Student: What is the target, and where do we start?

Tutor: The target is a NifU domain-containing protein from Desulfobacterales, possibly just one domain of it: MENINQLLEGHSQNYREMALQSDQYQPLRDADGYGKRTGQCGDTVEMYLRISNDTIQEVGFQIEGCLNTNACANTLAYMAKGKCMDDAWNLTSSHIIDYLETLPPHENHCADLACGAFYLALKNAQDHKQTPWKKQYQRSVPL

The starting binder is an antibody Fv: VH: QVQLVQSGGGVVQPGRSLKLSCLASGYLIDFDAFNWVKQRPGRGLEWIGRIFAVNDLTHYNQDFKDRFTISRDKSKNTLYLQMNSLRPEDTAVYYCARNSSGALKDWGQGTLVTVSS VL: DIQMTQSPSTLSASVGDRVTITCKASENISNYLSWYQQKPGKAPKLLIYGASTLQTGVPSRFSGSGSGTDFTLTISSLQPDDFATYYCGQSKGSSRTFGQGTKVEVK

Computed backbone of the complex, before any changes:
Amino acid sequence: MENINQLLEGHSQNYREMALQSDQYQPLRDADGYGKRTGQCGDTVEMYLRISNDTIQEVGFQIEGCLNTNACANTLAYMAKGKCMDDAWNLTSSHIIDYLETLPPHENHCADLACGAFYLALKNAQDHKQTPWKKQYQRSVPL
Amino acid sequence: QVQLVQSGGGVVQPGRSLKLSCLASGYLIDFDAFNWVKQRPGRGLEWIGRIFAVNDLTHYNQDFKDRFTISRDKSKNTLYLQMNSLRPEDTAVYYCARNSSGALKDWGQGTLVTVSS
Amino acid sequence: DIQMTQSPSTLSASVGDRVTITCKASENISNYLSWYQQKPGKAPKLLIYGASTLQTGVPSRFSGSGSGTDFTLTISSLQPDDFATYYCGQSKGSSRTFGQGTKVEVK
Repeated sequence: MENINQLLEGHSQNYREMALQSDQYQPLRDADGYGKRTGQCGDTVEMYLRISNDTIQEVGFQIEGCLNTNACANTLAYMAKGKCMDDAWNLTSSHIIDYLETLPPHENHCADLACGAFYLALKNAQDHKQTPWKKQYQRSVPL
Repeated sequence: QVQLVQSGGGVVQPGRSLKLSCLASGYLIDFDAFNWVKQRPGRGLEWIGRIFAVNDLTHYNQDFKDRFTISRDKSKNTLYLQMNSLRPEDTAVYYCARNSSGALKDWGQGTLVTVSS
Repeated sequence: DIQMTQSPSTLSASVGDRVTITCKASENISNYLSWYQQKPGKAPKLLIYGASTLQTGVPSRFSGSGSGTDFTLTISSLQPDDFATYYCGQSKGSSRTFGQGTKVEVK
């Protein structure tokens, strides 16, 4: 078992902060948008969005993955909260990578995975806005 | 495509201050990181610092940290470089530039600052 | 700070020549290296990022290679438009440094 300080050695302050967050963006009950993406390595990211007035009010996620996946998902959630949906589509993996500064290059797919789940959640929320009766049927599934 | 339009340069005496502007046109600067870069006449490029638009977090080259401040005005979609206690060696063209995947992808046209008595 | 050393400082070449410019980092920067072209009176233009990825719209005669500490920009057949000054820049971590530049001029 590696020491967490050793895993974070040589990383930026932004990376360390995002990698260490564990409970900031909990899965949302009754979300307006949901998206799940599984990467080739088996890592998963699930994204939950609560939308009000076309603005992302709350973001939640759940991951199965490494410290890098957690850093990327936290960064994405941090950037997405408070953004209107139209602007949120402009959030990319490059933004996450630039913010973290020291994400290992071979782990860039973690940023892609987080963004992929996020885009699915945005699309899901957009579909509910256009067809709200489908949202009612989906809410019949208990947690 | 992001377009960065710079303004605010000019001739100024030593010891004075100047504030440079960099307007992001056709693009909302909510997620990007932006840099300021100095180039003295006939010289190479020197990085001044960077701001993350998401939270206004800045990082500076230590040579500039005590006199230069990077900021932005979200409502005007504009980045600023505040330069204080100007010296003759601050005579240069100043560029703003947008990050993408670690590189400086989009550059402003540059603003000439001349510091002379 | 990570020091970036370019070679050569000045290079005389003719149209059609193969041009090679090198950049050495003072420590391992993985592939966080970019190449820029600058013409007099103009802003720098990104050519290559990630050490070897060609920026959209840049001619395929430009290529980049290397990782870690040693990097190379190659122009396979120099064109009149390529006479300019070239810079490498590192982007590992929070700070950035550039090489001192390589001026490619007419022989």

All structures and binding outcomes here come from computation, not measurement. Numbering runs sequentially along each chain. Binder residues carry VH or VL, and the others belong to the target.

Student: How does the antibody sit?

Tutor: Mostly on helices. VH Phe31 lies against Met79, Lys83, Asp87, Asn90, Leu91 and His95. CDR-H2 covers Tyr78 and Tyr99, while CDR-H3 meets Ser94 and Asp98. VH Arg50 forms a salt bridge with Glu101, and VL reaches the loop from there to Pro105.

Student: For the first round, true or false: VH F31H/F52Y weakens binding.

Tutor: True, predicted binding is much weaker. In CDR-H1, VH His31 keeps Lys83, Leu91 and His95 but loses Met79, Asp87 and Asn90. In CDR-H2, VH Tyr52 adds hydrogen bonds to Glu101 and the Asp98 backbone. Smaller, more polar histidine may cover its patch poorly, though the pair doesn't isolate that.

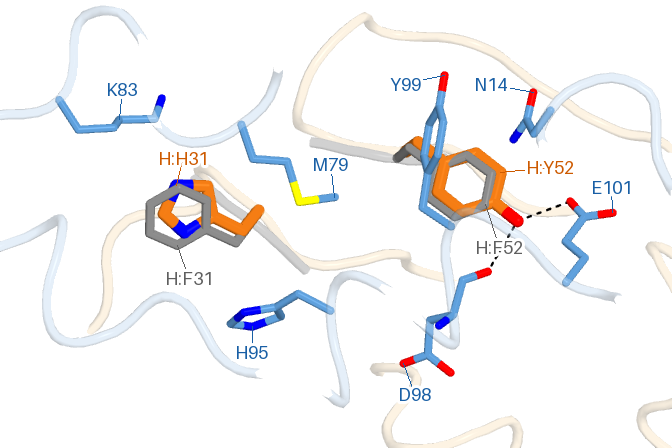
VH F31H/F52Y near Met79, His95, Asp98 and Glu101, with old side chains gray, new ones orange and target residues blue. The close-ups each come from a single predicted structure, whose polar contacts are dashed; the text counts only contacts that most of the models share.

Student: Is binding enhanced by VH N99H/S100K?

Tutor: No, it is predicted to be greatly diminished. These CDR-H3 positions keep their contacts: VH His99 rests on Asp98, and VH Lys100 only grazes Ser94 and Asp98, forming no salt bridge. However, hydrogen bonds from VH Ser101 to Ser94 and from VL Ser94 to Glu101 disappear. The bulkier residues may unsettle the loop.

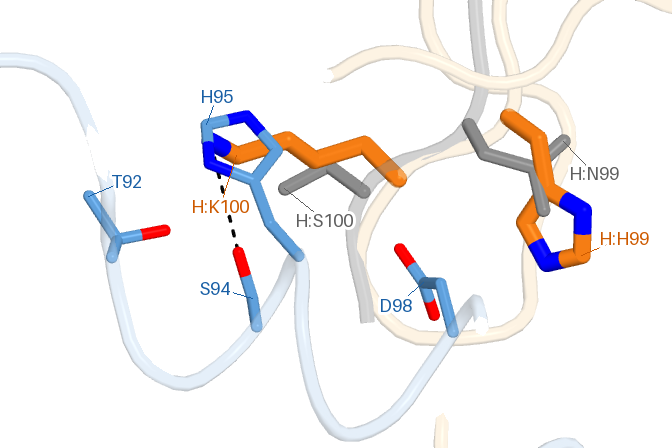
VH N99H/S100K beside Ser94, His95 and Asp98.

Student: Up, down or flat: how does VH N55K/L57Q affect binding?

Tutor: Down, in the prediction. In CDR-H2, VH Lys55 gains a salt bridge to Glu17, and VH Gln57 hydrogen-bonds to Asn14, which leucine only brushed. But VH Asn55 hydrogen-bonded to both Tyr78 and Tyr99, and lysine keeps only the Tyr99 bond. The short amide may suit those tyrosines better.

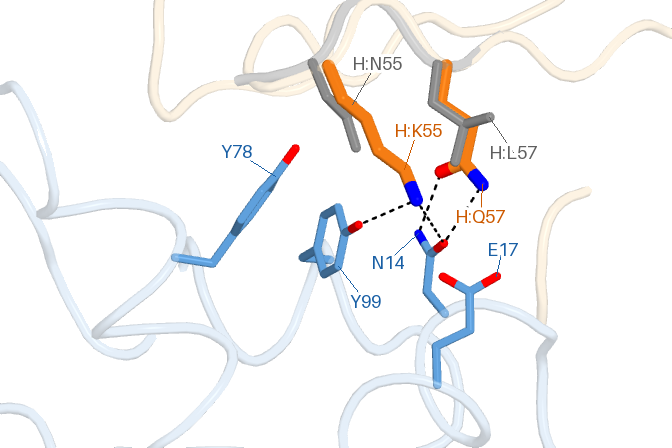
VH N55K/L57Q with Asn14, Glu17, Tyr78 and Tyr99.

Student: Would VH N99H with VL S94N count as affinity-maturing?

Tutor: No, predicted affinity erodes sharply. Originally VH Asn99 lies against Asp98, and VL Ser94 in CDR-L3 hydrogen-bonds to Glu101. The variant has no reliable placement, so its contacts can't be read. VH N99H has now appeared in two poor variants, which is suggestive but not decisive.

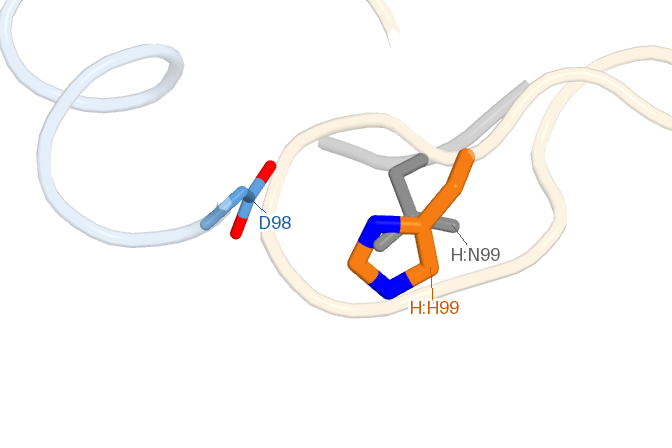
VH N99H and the target's Asp98.

Student: Is complex formation favoured or disfavoured by VL Y32F?

Tutor: Favoured, the prediction says, and this becomes the baseline. In CDR-L1, tyrosine hydrogen-bonded to the Leu103 backbone and lay against Pro105. Phenylalanine gives up that bond, keeps Pro105 and adds Thr102. This lone mutation removes just a hydroxyl, so I infer that nonpolar packing suits this loop better. A hydroxyl must shed water to bind, and its new hydrogen bond may not repay that cost.

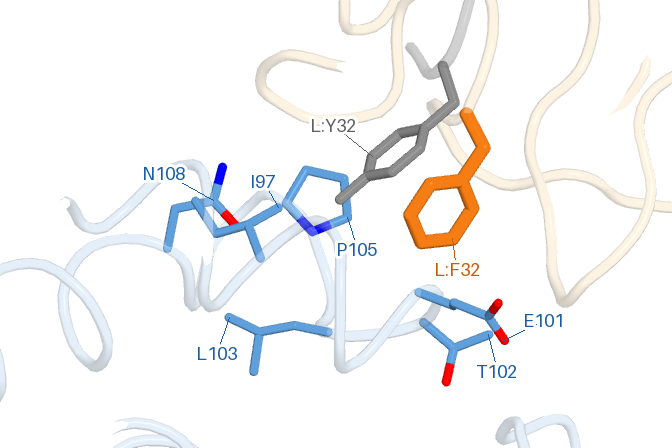
VL Y32F beside Thr102, Leu103 and Pro105.

Student: True or false: VH L57D/G102E with VL S30Q makes a weaker binder.

Tutor: True, far weaker as modelled, so the baseline stands. VH Gly102 in CDR-H3 hydrogen-bonded to Asp98 through its backbone, whereas glutamate loses that bond and leans on Ser94. VH Asp57 finds no lasting partner, VL Gln30 skims Asp98 instead of Pro105, and VL Ser94 lets go of Glu101. Adding acids to face an already acidic surface is a plausible cause.

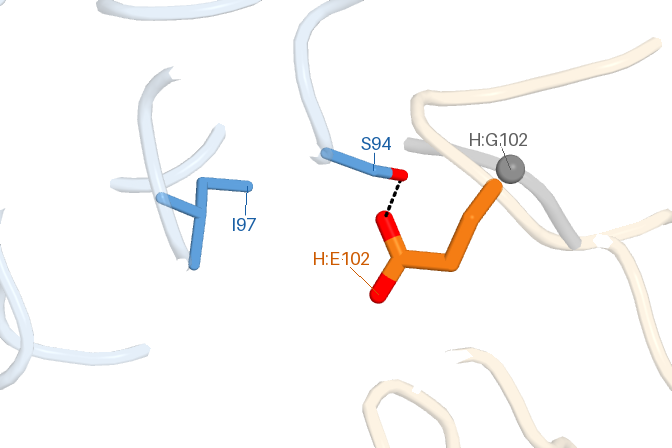
VH G102E near Ser94 and Ile97, with the old binder overlaid on the new pose.

Student: Does VH S101A with VL S91T enhance binding?

Tutor: No, predicted binding is essentially unaltered, and neither is kept. VH Ala101 loses serine's hydrogen bond to Ser94 but retains the backbone bond to Asp98, suggesting that the hydroxyl is dispensable. In CDR-L3, VL Thr91 touches Glu101 as faintly as serine did.

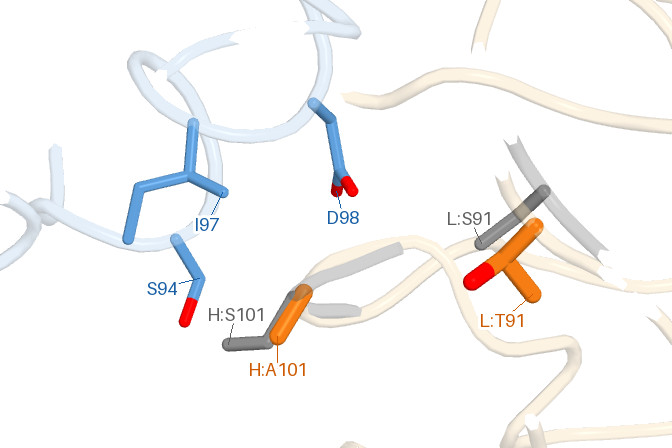
VH S101A and VL S91T, with Ser94, Ile97 and Asp98.

Student: Up, down or flat for VH F52L/L57K with VL G93S?

Tutor: Far down, by prediction, with no dependable pose. In the baseline, VH Phe52 spans Asp98, Tyr99 and Glu101, while VH Leu57 and VL Gly93 make only glancing contacts. Leucine may be unable to replace that flat ring, or CDR-L3 may need glycine's flexibility. These three mutations can't be separated.

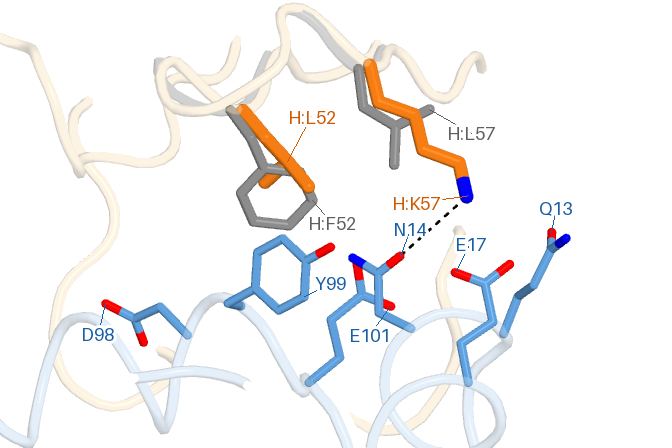
VH F52L/L57K with Asn14, Glu17, Asp98, Tyr99 and Glu101.

Student: Would VH F52Y with VL S91L mature affinity?

Tutor: No, computed affinity stays about flat, and the baseline holds. VH Tyr52 preserves the ring's packing and adds hydrogen bonds to Glu101 and the Asp98 backbone. VH His59 also bonds to Glu101, while VL Leu91 remains marginal. Extra bonds bring no evident gain. Since tyrosine seems tolerated, VH F31H looks the likelier cause of the first round's drop.

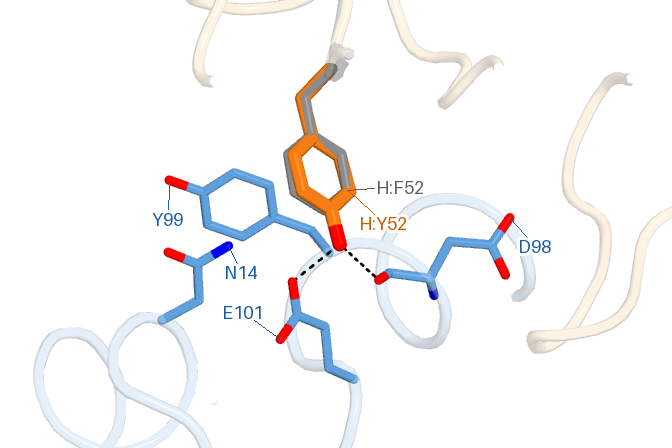
VH F52Y against Asp98, Tyr99 and Glu101.

Student: Do VH F31Y/S101P and VL S30R favour or disfavour the complex?

Tutor: They are predicted to disfavour it strongly, and the variant can't be placed with confidence. Tyrosine would bring a hydroxyl to the patch around Met79 and Leu91. Proline has no backbone NH to donate, so it could break the bond from VH Ser101 to Asp98. VL Ser30 only brushed Pro105. These clues don't establish which mutation matters.

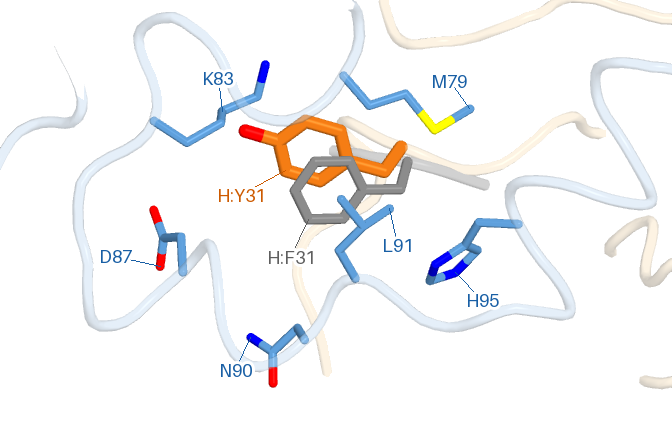
VH F31Y, overlaid on the earlier pose, among Met79, Lys83, Leu91 and His95.

Student: True or false: VH F31L with VL S91P/S94Y weakens binding.

Tutor: True, the predicted loss is large. VH Leu31 keeps Met79, Lys83, Leu91 and His95 but misses Asn90. Neither new CDR-L3 residue holds a contact, so the VL Ser94 bond to Glu101 goes. VH Val54 also leaves Met79, and VH Ser101 loses its bond to Ser94. The damage is spread across both chains.

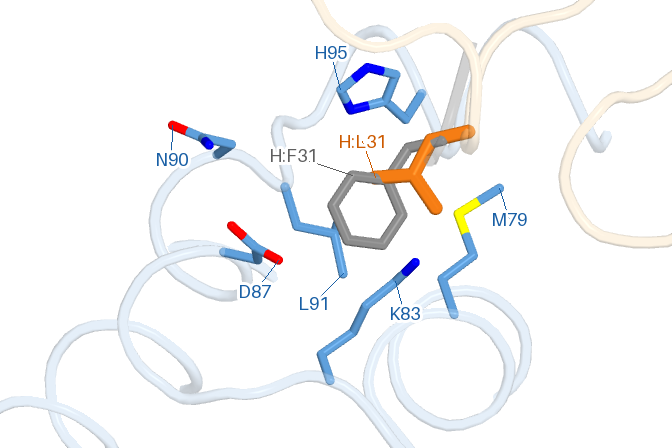
VH F31L with Met79, Lys83, Asn90, Leu91 and His95.

Student: Is binding enhanced by VH N99D with VL N31I?

Tutor: No, it is expected to be much diminished, and no trustworthy pose emerges. VH Asn99 sat against Asp98, so aspartate there could bring charge repulsion. VL Asn31 in CDR-L1 rested on Pro105, and isoleucine's effect there remains unresolved.

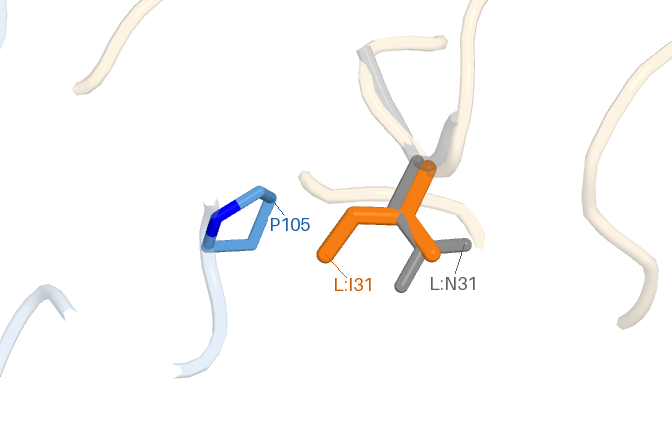
VL N31I near Pro105, overlaid on the earlier pose.

Student: Up, down or flat for VH V54I/S101N with VL K92R?

Tutor: Up, in the prediction, and all three join the baseline. VH Ile54 in CDR-H2 touches Tyr78, Met79 and Tyr99, as valine did, and its extra carbon may fill that hydrophobic patch better. VH Asn101 keeps the backbone bond to Asp98 but drops serine's bond to Ser94. VL Arg92 in CDR-L3, like lysine, has no steady partner. The contacts don't clearly explain the gain.

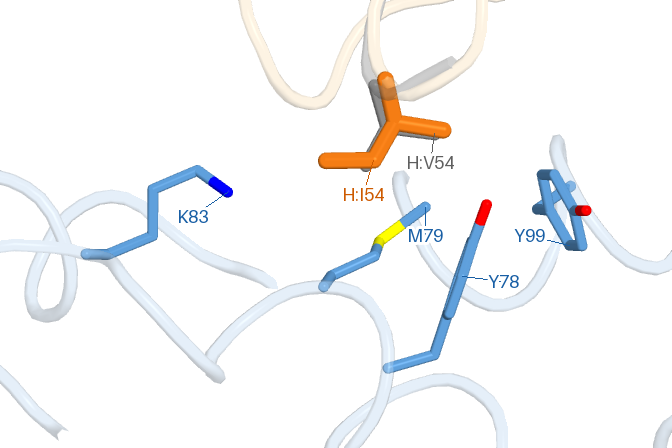
VH V54I among Tyr78, Met79 and Tyr99.

Student: Would VH L57K with VL N31T be affinity-maturing?

Tutor: Yes, predicted affinity improves, and both are carried forward. Where leucine only grazed Asn14, VH Lys57 hydrogen-bonds to it and forms a salt bridge with Glu17. VL Thr31 has less contact with Pro105 than asparagine did, and VH Phe52 stops packing against Asp98. The long, positive lysine is the likelier contributor, although it isn't isolated. Its earlier poor showing may reflect the accompanying VH F52L and VL G93S.

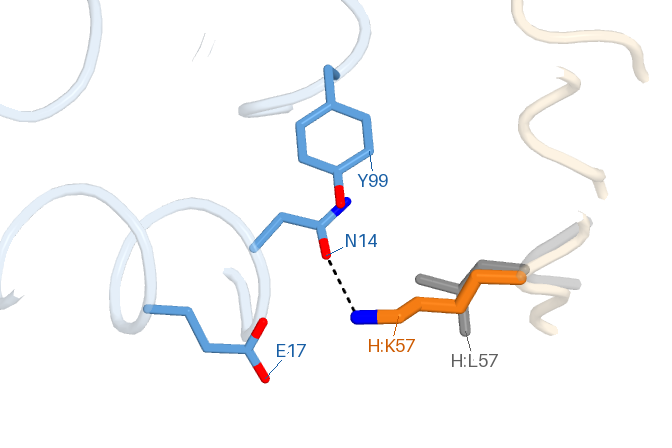
VH L57K with Asn14, Glu17 and Tyr99.

Student: Which design is best overall?

Tutor: This latest baseline, with VH V54I/L57K/S101N and VL N31T/Y32F/K92R: VH: QVQLVQSGGGVVQPGRSLKLSCLASGYLIDFDAFNWVKQRPGRGLEWIGRIFAINDKTHYNQDFKDRFTISRDKSKNTLYLQMNSLRPEDTAVYYCARNSNGALKDWGQGTLVTVSS VL: DIQMTQSPSTLSASVGDRVTITCKASENISTFLSWYQQKPGKAPKLLIYGASTLQTGVPSRFSGSGSGTDFTLTISSLQPDDFATYYCGQSRGSSRTFGQGTKVEVK

It is predicted to bind far better than the start, with a confidently modelled interface. In that model, VH Ser100 also hydrogen-bonds to Ser94 and Asp98, and VL Arg92 reaches the Gly10 backbone.

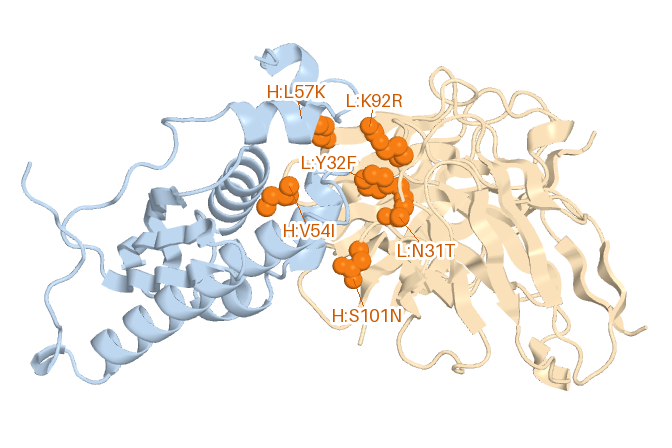
The final complex, with the target pale blue, the binder pale orange and mutated side chains as orange spheres.

Student: So what does this target want from a binder?

Tutor: The predictions favour phenylalanine at VH 31 over the Met79 and Leu91 patch, an aromatic ring at VH 52, and a hydrophobic side chain such as isoleucine at VH 54. They favour a nonpolar ring at VL 32 against Thr102 and Pro105, the only gain tied to a single mutation.

Around that packing, the best design has VH Lys57 facing Glu17, VH Arg50 facing Glu101, VH Asn55 bridging Tyr78 and Tyr99, and CDR-H3 backbone bonds to Asp98.

The predictions argue against acids near Asp98, proline at VH 101, and replacing VH Phe31, VH Asn99 or VL Ser94, though all those mutations came with others. Added hydrogen bonds alone are no guarantee of better predicted binding.